# Side-chain replacements in a minibinder against TtgW

The target is TtgW, a putative HTH-type transcriptional regulator from Mycobacteroides.

Target sequence: MTPEAREQIVDAAAKLFAEQGIYATSMAQIAKTAGISRAWLYRNFDGRDPIVQAALARYSGQAAAMLTDADRRERSVEQAVIAVFCHLVTHGRRQRYIPEALAADPASVIGPAVIELQRYLVEQRAVLPEIQGRIAAEAIARLILSAITTTSITIDFDDPEAVAAFAQQILPRLLTAH

Starting minibinder, 64 residues: NFVAAYVRENAPRIRRSPGSRRRQLAYADDLARYAERRARQTGDEAERRENLRAIDELRRAIRS

The predicted pose of the binder on its target:
């Protein structure tokens, strides 16, 4: 399986999932949108569930990509993490499949994100000691997950301005060395 | 099976991340430890094997 073929399939599927949801999206539709045969699609993925996981994995990986870009642009750690929070919550809630897919197995999803954020804070940027960095990374990842998947009483997470205000109030406290 | 999917979808970025091949391999080791912890909690040996296989593929890509 080539990386290009996998990327083409996942791109097509993510677009359809975002527009119409997982349930309304067939393997035939994915193949047609990707410009490939159904036989070729099945050589790369055994069904729709693995494609959903791949699309979710790509979405989750956007956080690490944004942190790499922020470092290259010389942004502060706080600004970078706030930007990641706002991006993931706002775009995650706009795509039909993201809240549902995250809620189905949150424990599986959270692990890689926490590991990447902890290594960013502790090793790459060196702004928190190891124990505090692990706690901050887990706390931030759990806040993002719940902000996407759970209705809140106080905060309208469908409003990007409310998401930004929330992130600006909370995240600096988690990112300050003690 | 999210861990395997994450590794496969993000391998190009992980390989090109800032730092040395040692740092990249250390990240793969952290993912493997997480996958092992999940397997102990769930008892799902098939998931464990798939996750570790994807991580080994990443390690080989880093070393090549």
């Amino acid at each position: 399986m080539t990386p290009e073929a996998r990327e083409q399939i996942v791109d097509a599927a993510a677009k359809l999932f975002a527009e119409q949801g997982i349930y309304a999206t067939s393997m035939a539709q994915i193949a047609k949108t990707a410009g490939i045969s159904r036989a070729w699609l099945y050589r790369n993925f055994d069904g729709r569930d693995p494609i959903v996981q791949a699309a979710l994995a790509r979405y989750s990986g956007q956080a690490a990509a944004m942190l790499t870009d922020a470092d290259r642009r010389e942004r502060s750690v706080e600004q970078a993490v706030i930007a990641v929070f706002c991006h993931l919550v706002t775009h995650g809630r706009r795509q039909r499949y993201i809240p549902e897919a995250l809620a189905a197995d949150p424990a599986s999803v959270i692990g890689p994100a926490v590991i990447e954020l902890q290594r960013y804070l502790v090793e790459q940027r060196a702004v928190l000691p190891e124990i505090q960095g692990r706690i901050a990374a887990e706390a931030i990842a759990r806040l993002i997950l719940s902000a996407i998947t759970t209705t809140s009483i106080t905060i309208d997470f469908d409003d990007p301005e409310a998401v930004a205000a929330f992130a600006q109030q909370i995240l600096p406290r988690l990112l300050t060395a003690h | 099976n999210f861990v395997a999917a994450y590794v496969r979808e993000n391998a190009p970025r992980i390989r090109r991340s800032p730092g040395s091949r040692r740092r990249q391999l250390a990240y793969a080791d952290d993912l493997a430890r997480y996958a092992e912890r999940r397997a102990r909690q769930t008892g799902d040996e098939a998931e464990r094997r798939e996750n570790l296989r994807a991580i080994d593929e990443l390690r080989r890509a880093i070393r090549s």

The site is mostly helical. Helix 1 of the binder lies along the target's alanine-rich stretch from Gln53 to Ala65, while helix 2 covers the stretch from Ala107 to Arg119. Both helices reach target Pro112 and Glu116.

All structures and binding outcomes here come from computation, not from measurement. Each mutant is built on and compared with the template, the best design so far, which is initially the starting sequence.

## Helix 1 and its partners on helix 2

The predicted verdict on N1H, F2Y and D30Y is reduced binding. In the template, binder Phe2 nestles among target Leu56, Ala57, Ser108, Val109 and Pro112. Binder Asp30 rests on target Ile115 and forms a salt bridge with Arg119, while binder Asn1 only grazes target Gln53. The mutant has no reliable placement. A hydroxyl in a largely nonpolar pocket and a lost charge pair are both plausible costs.

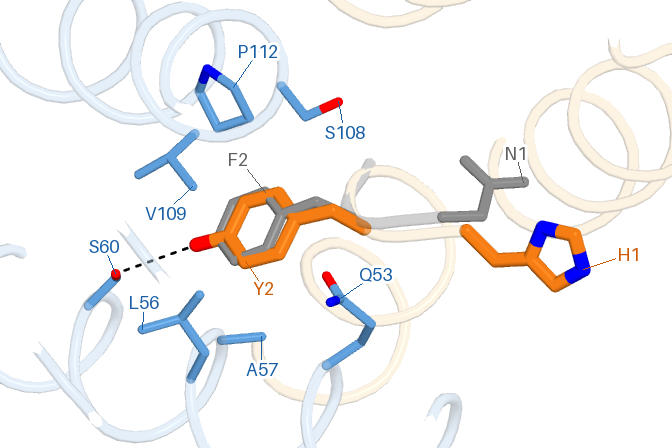
F2Y and N1H, with old side chains gray, new ones orange and target residues, including Gln53, Leu56 and Pro112, blue. Dashes in these pictures mark polar contacts in a single prediction; the text goes by what most predictions agree on, which may be fewer bonds.

With V3L in place, predicted binding stays about level. Valine and leucine alike only skim target Pro112, so the extra carbon seems to find little to cover. The template keeps Val3.

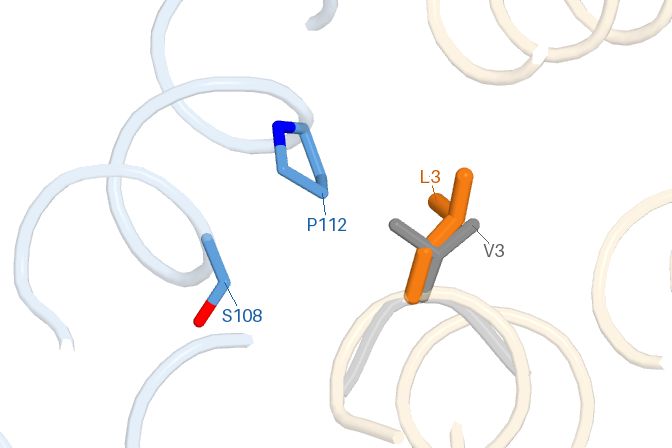
V3L beside target Ser108 and Pro112.

With Y6W, E9Q and R13H, the binder is predicted to hold the target far less firmly. Binder Tyr6 normally lies across target Ala57, Ser60, Gly61 and Pro112 and hydrogen-bonds to Glu116. Binder Glu9 pairs with target Arg6 and Arg58, and binder Arg13 with target Glu116. No dependable pose emerges. The larger ring may fit poorly, and glutamine and a mostly neutral histidine are weak substitutes in salt bridges, but these effects cannot be separated.

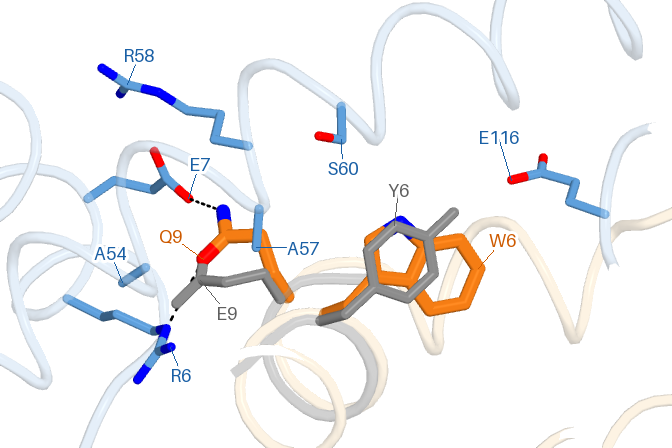
Y6W and E9Q near target Arg6, Ala57, Arg58 and Glu116.

The computed verdict on N10D is sharply reduced binding. Binder Asn10 hydrogen-bonds to the backbone of target Ala57, whereas the mutant's contacts are uncertain. Aspartate has nearly the same shape but lacks the amide NH2, so it probably presents a negative charge to a backbone carbonyl that needs a donor.

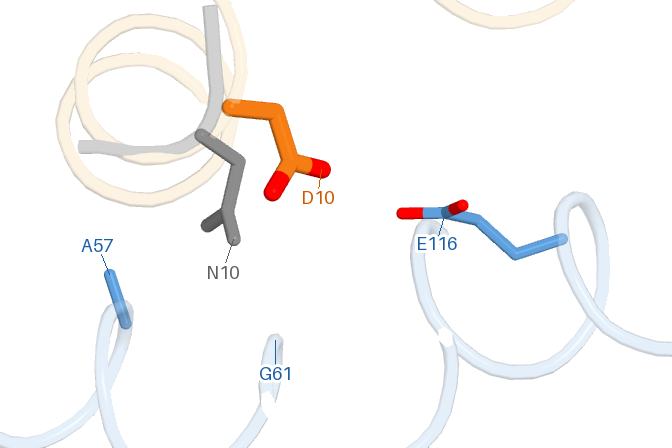
N10D laid onto the template's pose, with target Ala57, Gly61 and Glu116.

With F2T, Y27N and D30H in place, predicted binding falls steeply. In the template, Tyr27 covers target Ile115, Glu116 and Arg119 and hydrogen-bonds to that glutamate. The mutant swaps this ring and that of binder Phe2 for small polar groups, and gives up the acid facing target Arg119. It finds no convincing position, perhaps because both helices lose support at once.

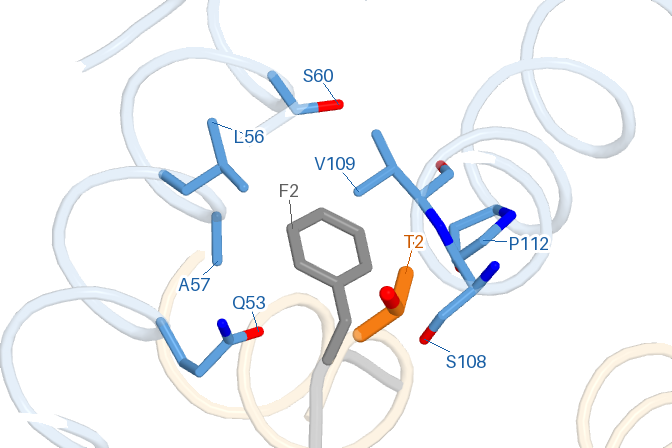
F2T superposed on the template's pose, among target Leu56, Ala57, Val109 and Pro112.

With F2H alone, the binder is expected to hold the target much less firmly. Histidine keeps a flat ring, but a smaller and more polar one that is costlier to take out of water. The new contacts cannot be assigned, but the result suggests that the pocket around target Leu56, Val109 and Pro112 needs nonpolar surface as well as ring shape.

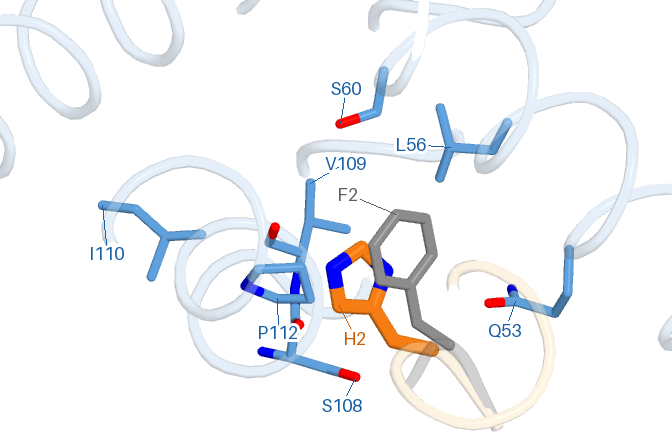
F2H overlaid on the template's pose, with target Leu56, Ser108, Val109 and Pro112.

## The middle of helix 1 and nearby helix 2 contacts

For R8K, E9D and R13K, the modelled verdict is greatly reduced binding. In the template, Glu9 lies over target Ala54 and Ala57, and binder Arg13 over target Ala64 and Ala65, in addition to their salt bridges. Binder Arg8 hardly meets target Arg6. Every charge is conserved, yet the mutant's pose is unresolved. Reach and geometry probably matter, since aspartate is a carbon shorter than glutamate and lysine lacks arginine's broad guanidinium group.

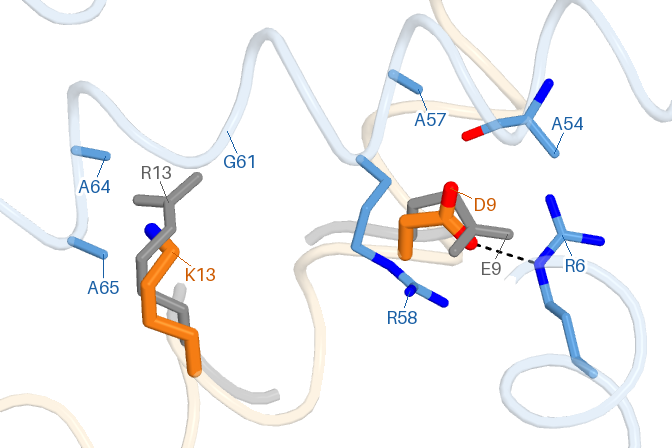
E9D and R13K with target Arg6, Ala54, Arg58, Ala64 and Ala65.

With R13P in place, computed binding falls. Proline cannot reproduce the arginine's salt bridge to target Glu116 and has little reach toward Ala64 and Ala65. It also removes a backbone NH right after binder Pro12, which may distort the helix, though there is no trustworthy pose to confirm this.

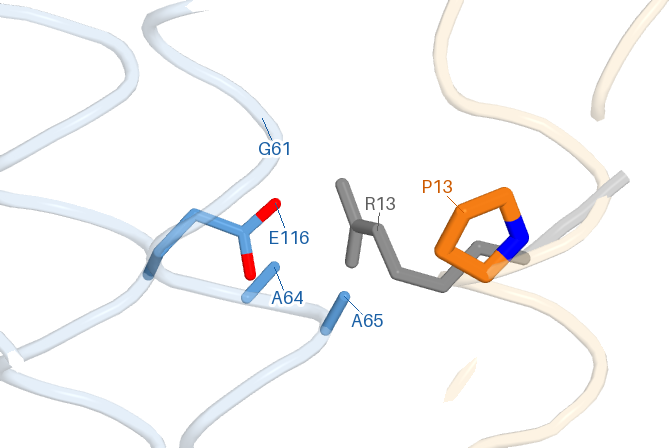
R13P near target Gly61, Ala64, Ala65 and Glu116.

With A5L, E9D and N10E, the binder's predicted hold is far less firm. The template's small Ala5 sits against target Gln53, where leucine may be crowded. The mutant also shortens the acid facing target Arg6 and Arg58, and it cannot be placed with confidence. Like N10D, it trades the donor to target Ala57 for a carboxylate, which might be enough to explain the loss.

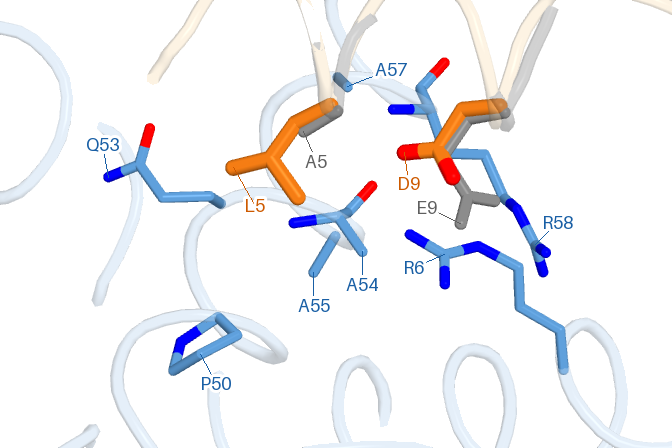
E9D and A5L laid onto the template's pose, with target Arg6, Gln53, Ala54 and Arg58.

The predicted verdict on A5L, R13W and Y34T is much weaker binding. Template Tyr34 hydrogen-bonds to the backbone of target Ala107 and rests on Gly111 and Ile115, a span that threonine is probably too short to cover. Tryptophan brings no charge for target Glu116, and leucine again adds bulk by target Gln53. The bound arrangement is unclear, as is each replacement's share.

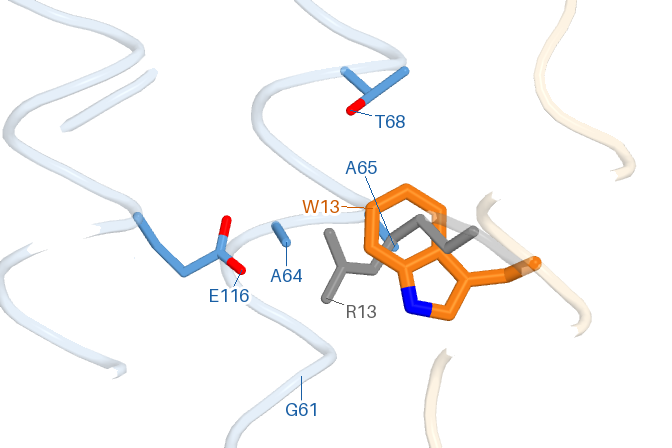
R13W beside target Ala64, Ala65, Thr68 and Glu116.

With N10L, Y34H and R38H in place, modelled binding drops a long way. Leucine's side chain cannot hydrogen-bond to target Ala57, and histidine at binder position 34 may fall short of target Ala107. Binder Arg38 only brushes that alanine to begin with. No settled pose results, and the loss of bonds to the target backbone is a reasonable suspect.

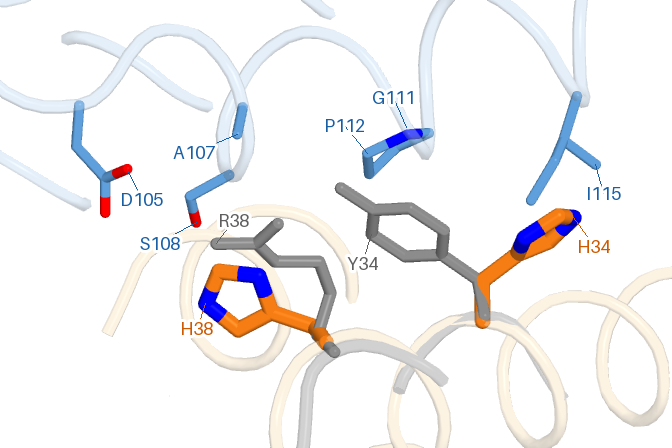
Y34H and R38H superposed on the template's pose, with target Asp105, Ala107, Gly111 and Ile115.

With A5R, the binder is predicted to grip the target far less firmly. The alanine's methyl group fits against target Gln53, while the arginine mutant has no well-defined placement. A long side chain may not fit between the helices, and its positive charge may be unwelcome near target Arg6 and Arg58.

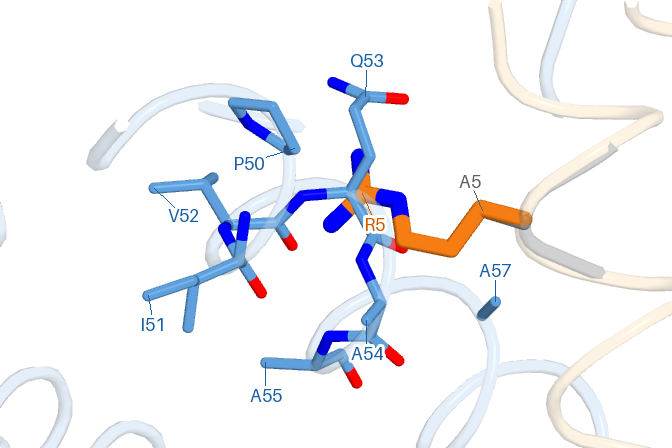
A5R overlaid on the template's pose, with target Pro50, Gln53, Ala54 and Ala57.

The computed verdict on F2M, V3A and R13K is strongly reduced binding. Methionine is nonpolar but flexible, and may fill the pocket by target Leu56 and Val109 less well than phenylalanine. Lysine may pair less well with target Glu116, whereas binder Val3 has little contact to lose. Without a credible pose these remain inferences. The template is still the starting sequence.

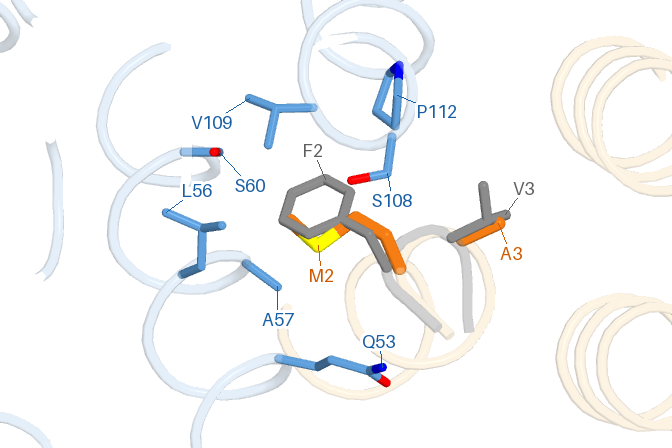
F2M and V3A among target Leu56, Ser108, Val109 and Pro112.

## The face of helix 2 and the flanks of helix 1

With A5V, R8E and Y34F in place, predicted binding rises. Binder Val5 keeps target Gln53 and adds Ala54. Binder Glu8 forms a salt bridge with target Arg6, which the like-charged arginine scarcely met. Binder Phe34 gives up the hydrogen bond to target Ala107, and its packing shifts from Gly111 and Ile115 to Ser108, Gly111 and Pro112. Binder Arg38 now leans on target Ala107. Any of these could contribute, and all three replacements enter the template.

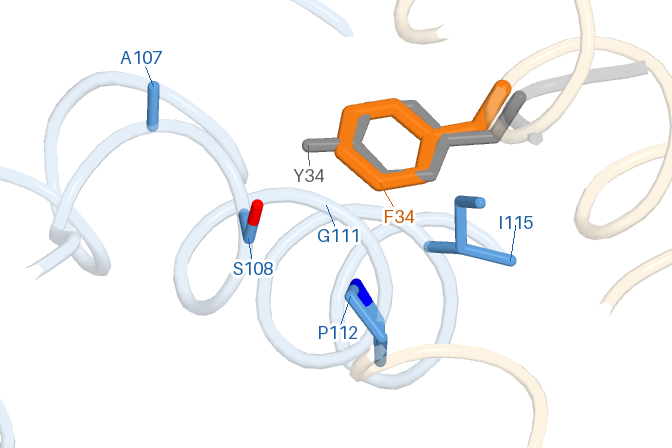
Y34F with target Ala107, Ser108, Gly111, Pro112 and Ile115.

With Y27L, the binder is expected to hold the target more firmly. Leucine stays against target Glu116 and Arg119 but loses tyrosine's hydrogen bond and its contact with Ile115. Binder Phe34 also slips off target Ser108, so the contacts do not explain the gain. Leucine's strong preference for helices may help, and it keeps nonpolar bulk that the asparagine tried earlier lacks. Leu27 is carried forward.

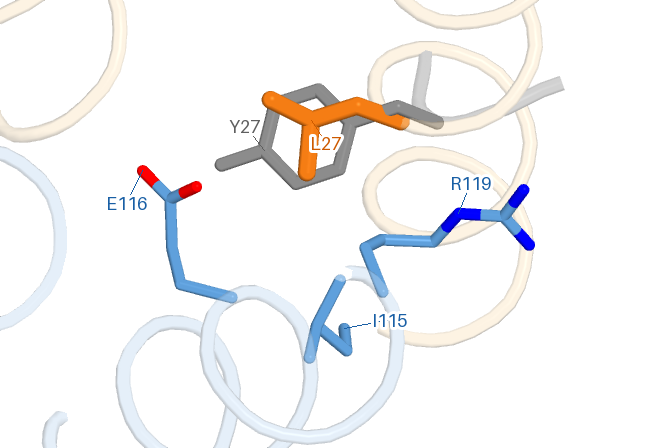
Y27L against target Ile115, Glu116 and Arg119.

The modelled verdict on N10Y, R13L and R23Y is severely reduced binding. The mutant removes the amide that bonds to target Ala57, the charge that pairs with Glu116 and the arginine that, in this template, rests on target Glu123. Its own contacts are indeterminate, but the more hydrophobic side chains apparently fail to compensate. The template is unchanged.

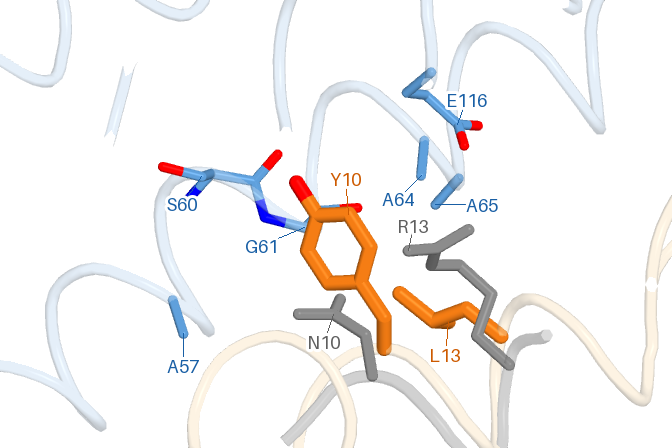
N10Y and R13L near target Ala57, Gly61, Ala64 and Glu116.

With V5A, E8R and A11T in place, computed binding rises. Binder positions 5 and 8 return to their starting residues, giving up their contact with target Ala54 and salt bridge to Arg6, respectively. Binder position 11 makes no lasting target contact as either alanine or threonine. Elsewhere, binder Phe34 regains target Ser108 and binder Leu31 loses target Ile115. These shifts offer no clear explanation, though they suggest that Val5 and Glu8 are dispensable. This mutant becomes the template.

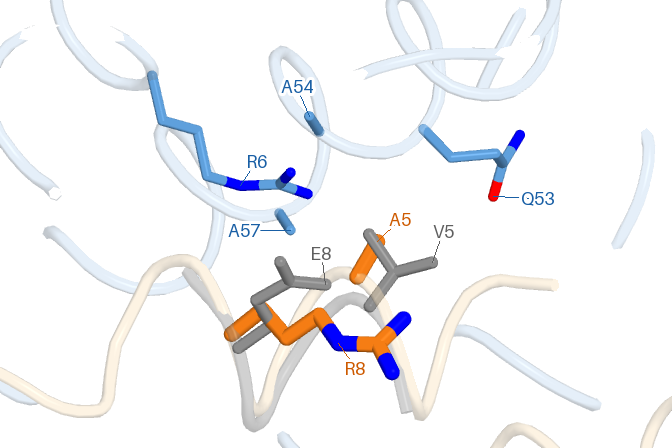
V5A and E8R with target Arg6, Gln53, Ala54 and Ala57.

With N1S, the binder is predicted to hold the target about as firmly. A glancing contact with target Gln53 becomes a backbone hydrogen bond, which may be worth little at an exposed chain end where water competes. The template keeps Asn1.

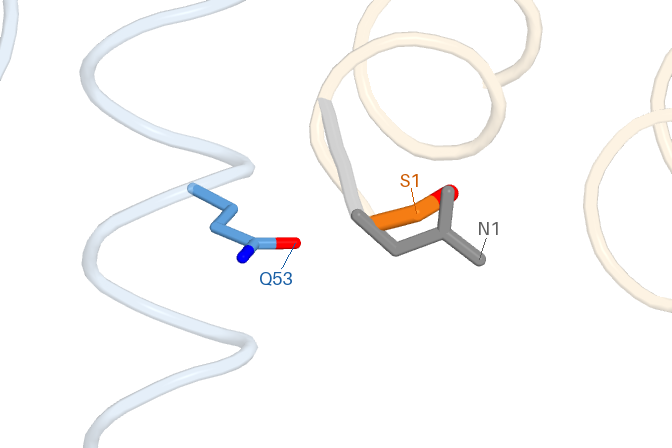
N1S beside target Gln53.

## The whole interface

The best design is the template formed by V5A, E8R and A11T. It differs from the start by A11T, Y27L and Y34F, and is predicted to bind far better, with a confidently modelled interface.

Final sequence: NFVAAYVRENTPRIRRSPGSRRRQLALADDLARFAERRARQTGDEAERRENLRAIDELRRAIRS

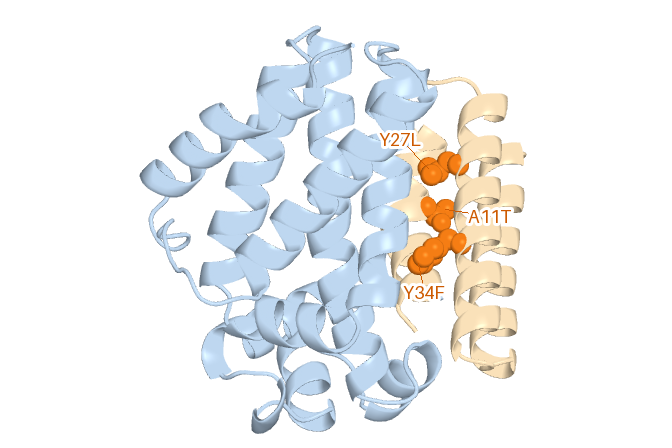
The final complex, with the target pale blue, the binder pale orange and the side chains changed by A11T, Y27L and Y34F as orange spheres.

On helix 1, the predictions favor phenylalanine at position 2 for the pocket around target Leu56 and Val109, a small residue at 5 against target Gln53, and asparagine at 10 for the backbone of target Ala57. Arginine at 13 supplies both packing and a charge for target Glu116. Each of these has support from a single replacement, although the proline at 13 may also act through the backbone. Binder Tyr6, bonded to target Glu116, and binder Glu9, paired with target Arg6, look worth keeping too, but are varied only in combination.

On helix 2, the predictions favor leucine over tyrosine at 27. The best design sets binder Leu31 and Phe34 against the surface around target Pro112, flanked by salt bridges from binder Asp30 to target Arg119 and from binder Arg38 to target Asp105. The separate contributions of binder Phe34 and Thr11 are unknown, and positions 1 and 3 tolerate the modest single replacements tried.

The predictions argue against a polar ring at binder position 2, a long cation at 5, an acid at 10 and proline at 13. They also caution against assuming that residues of the same charge are interchangeable along helix 1, where length and shape appear to matter as well.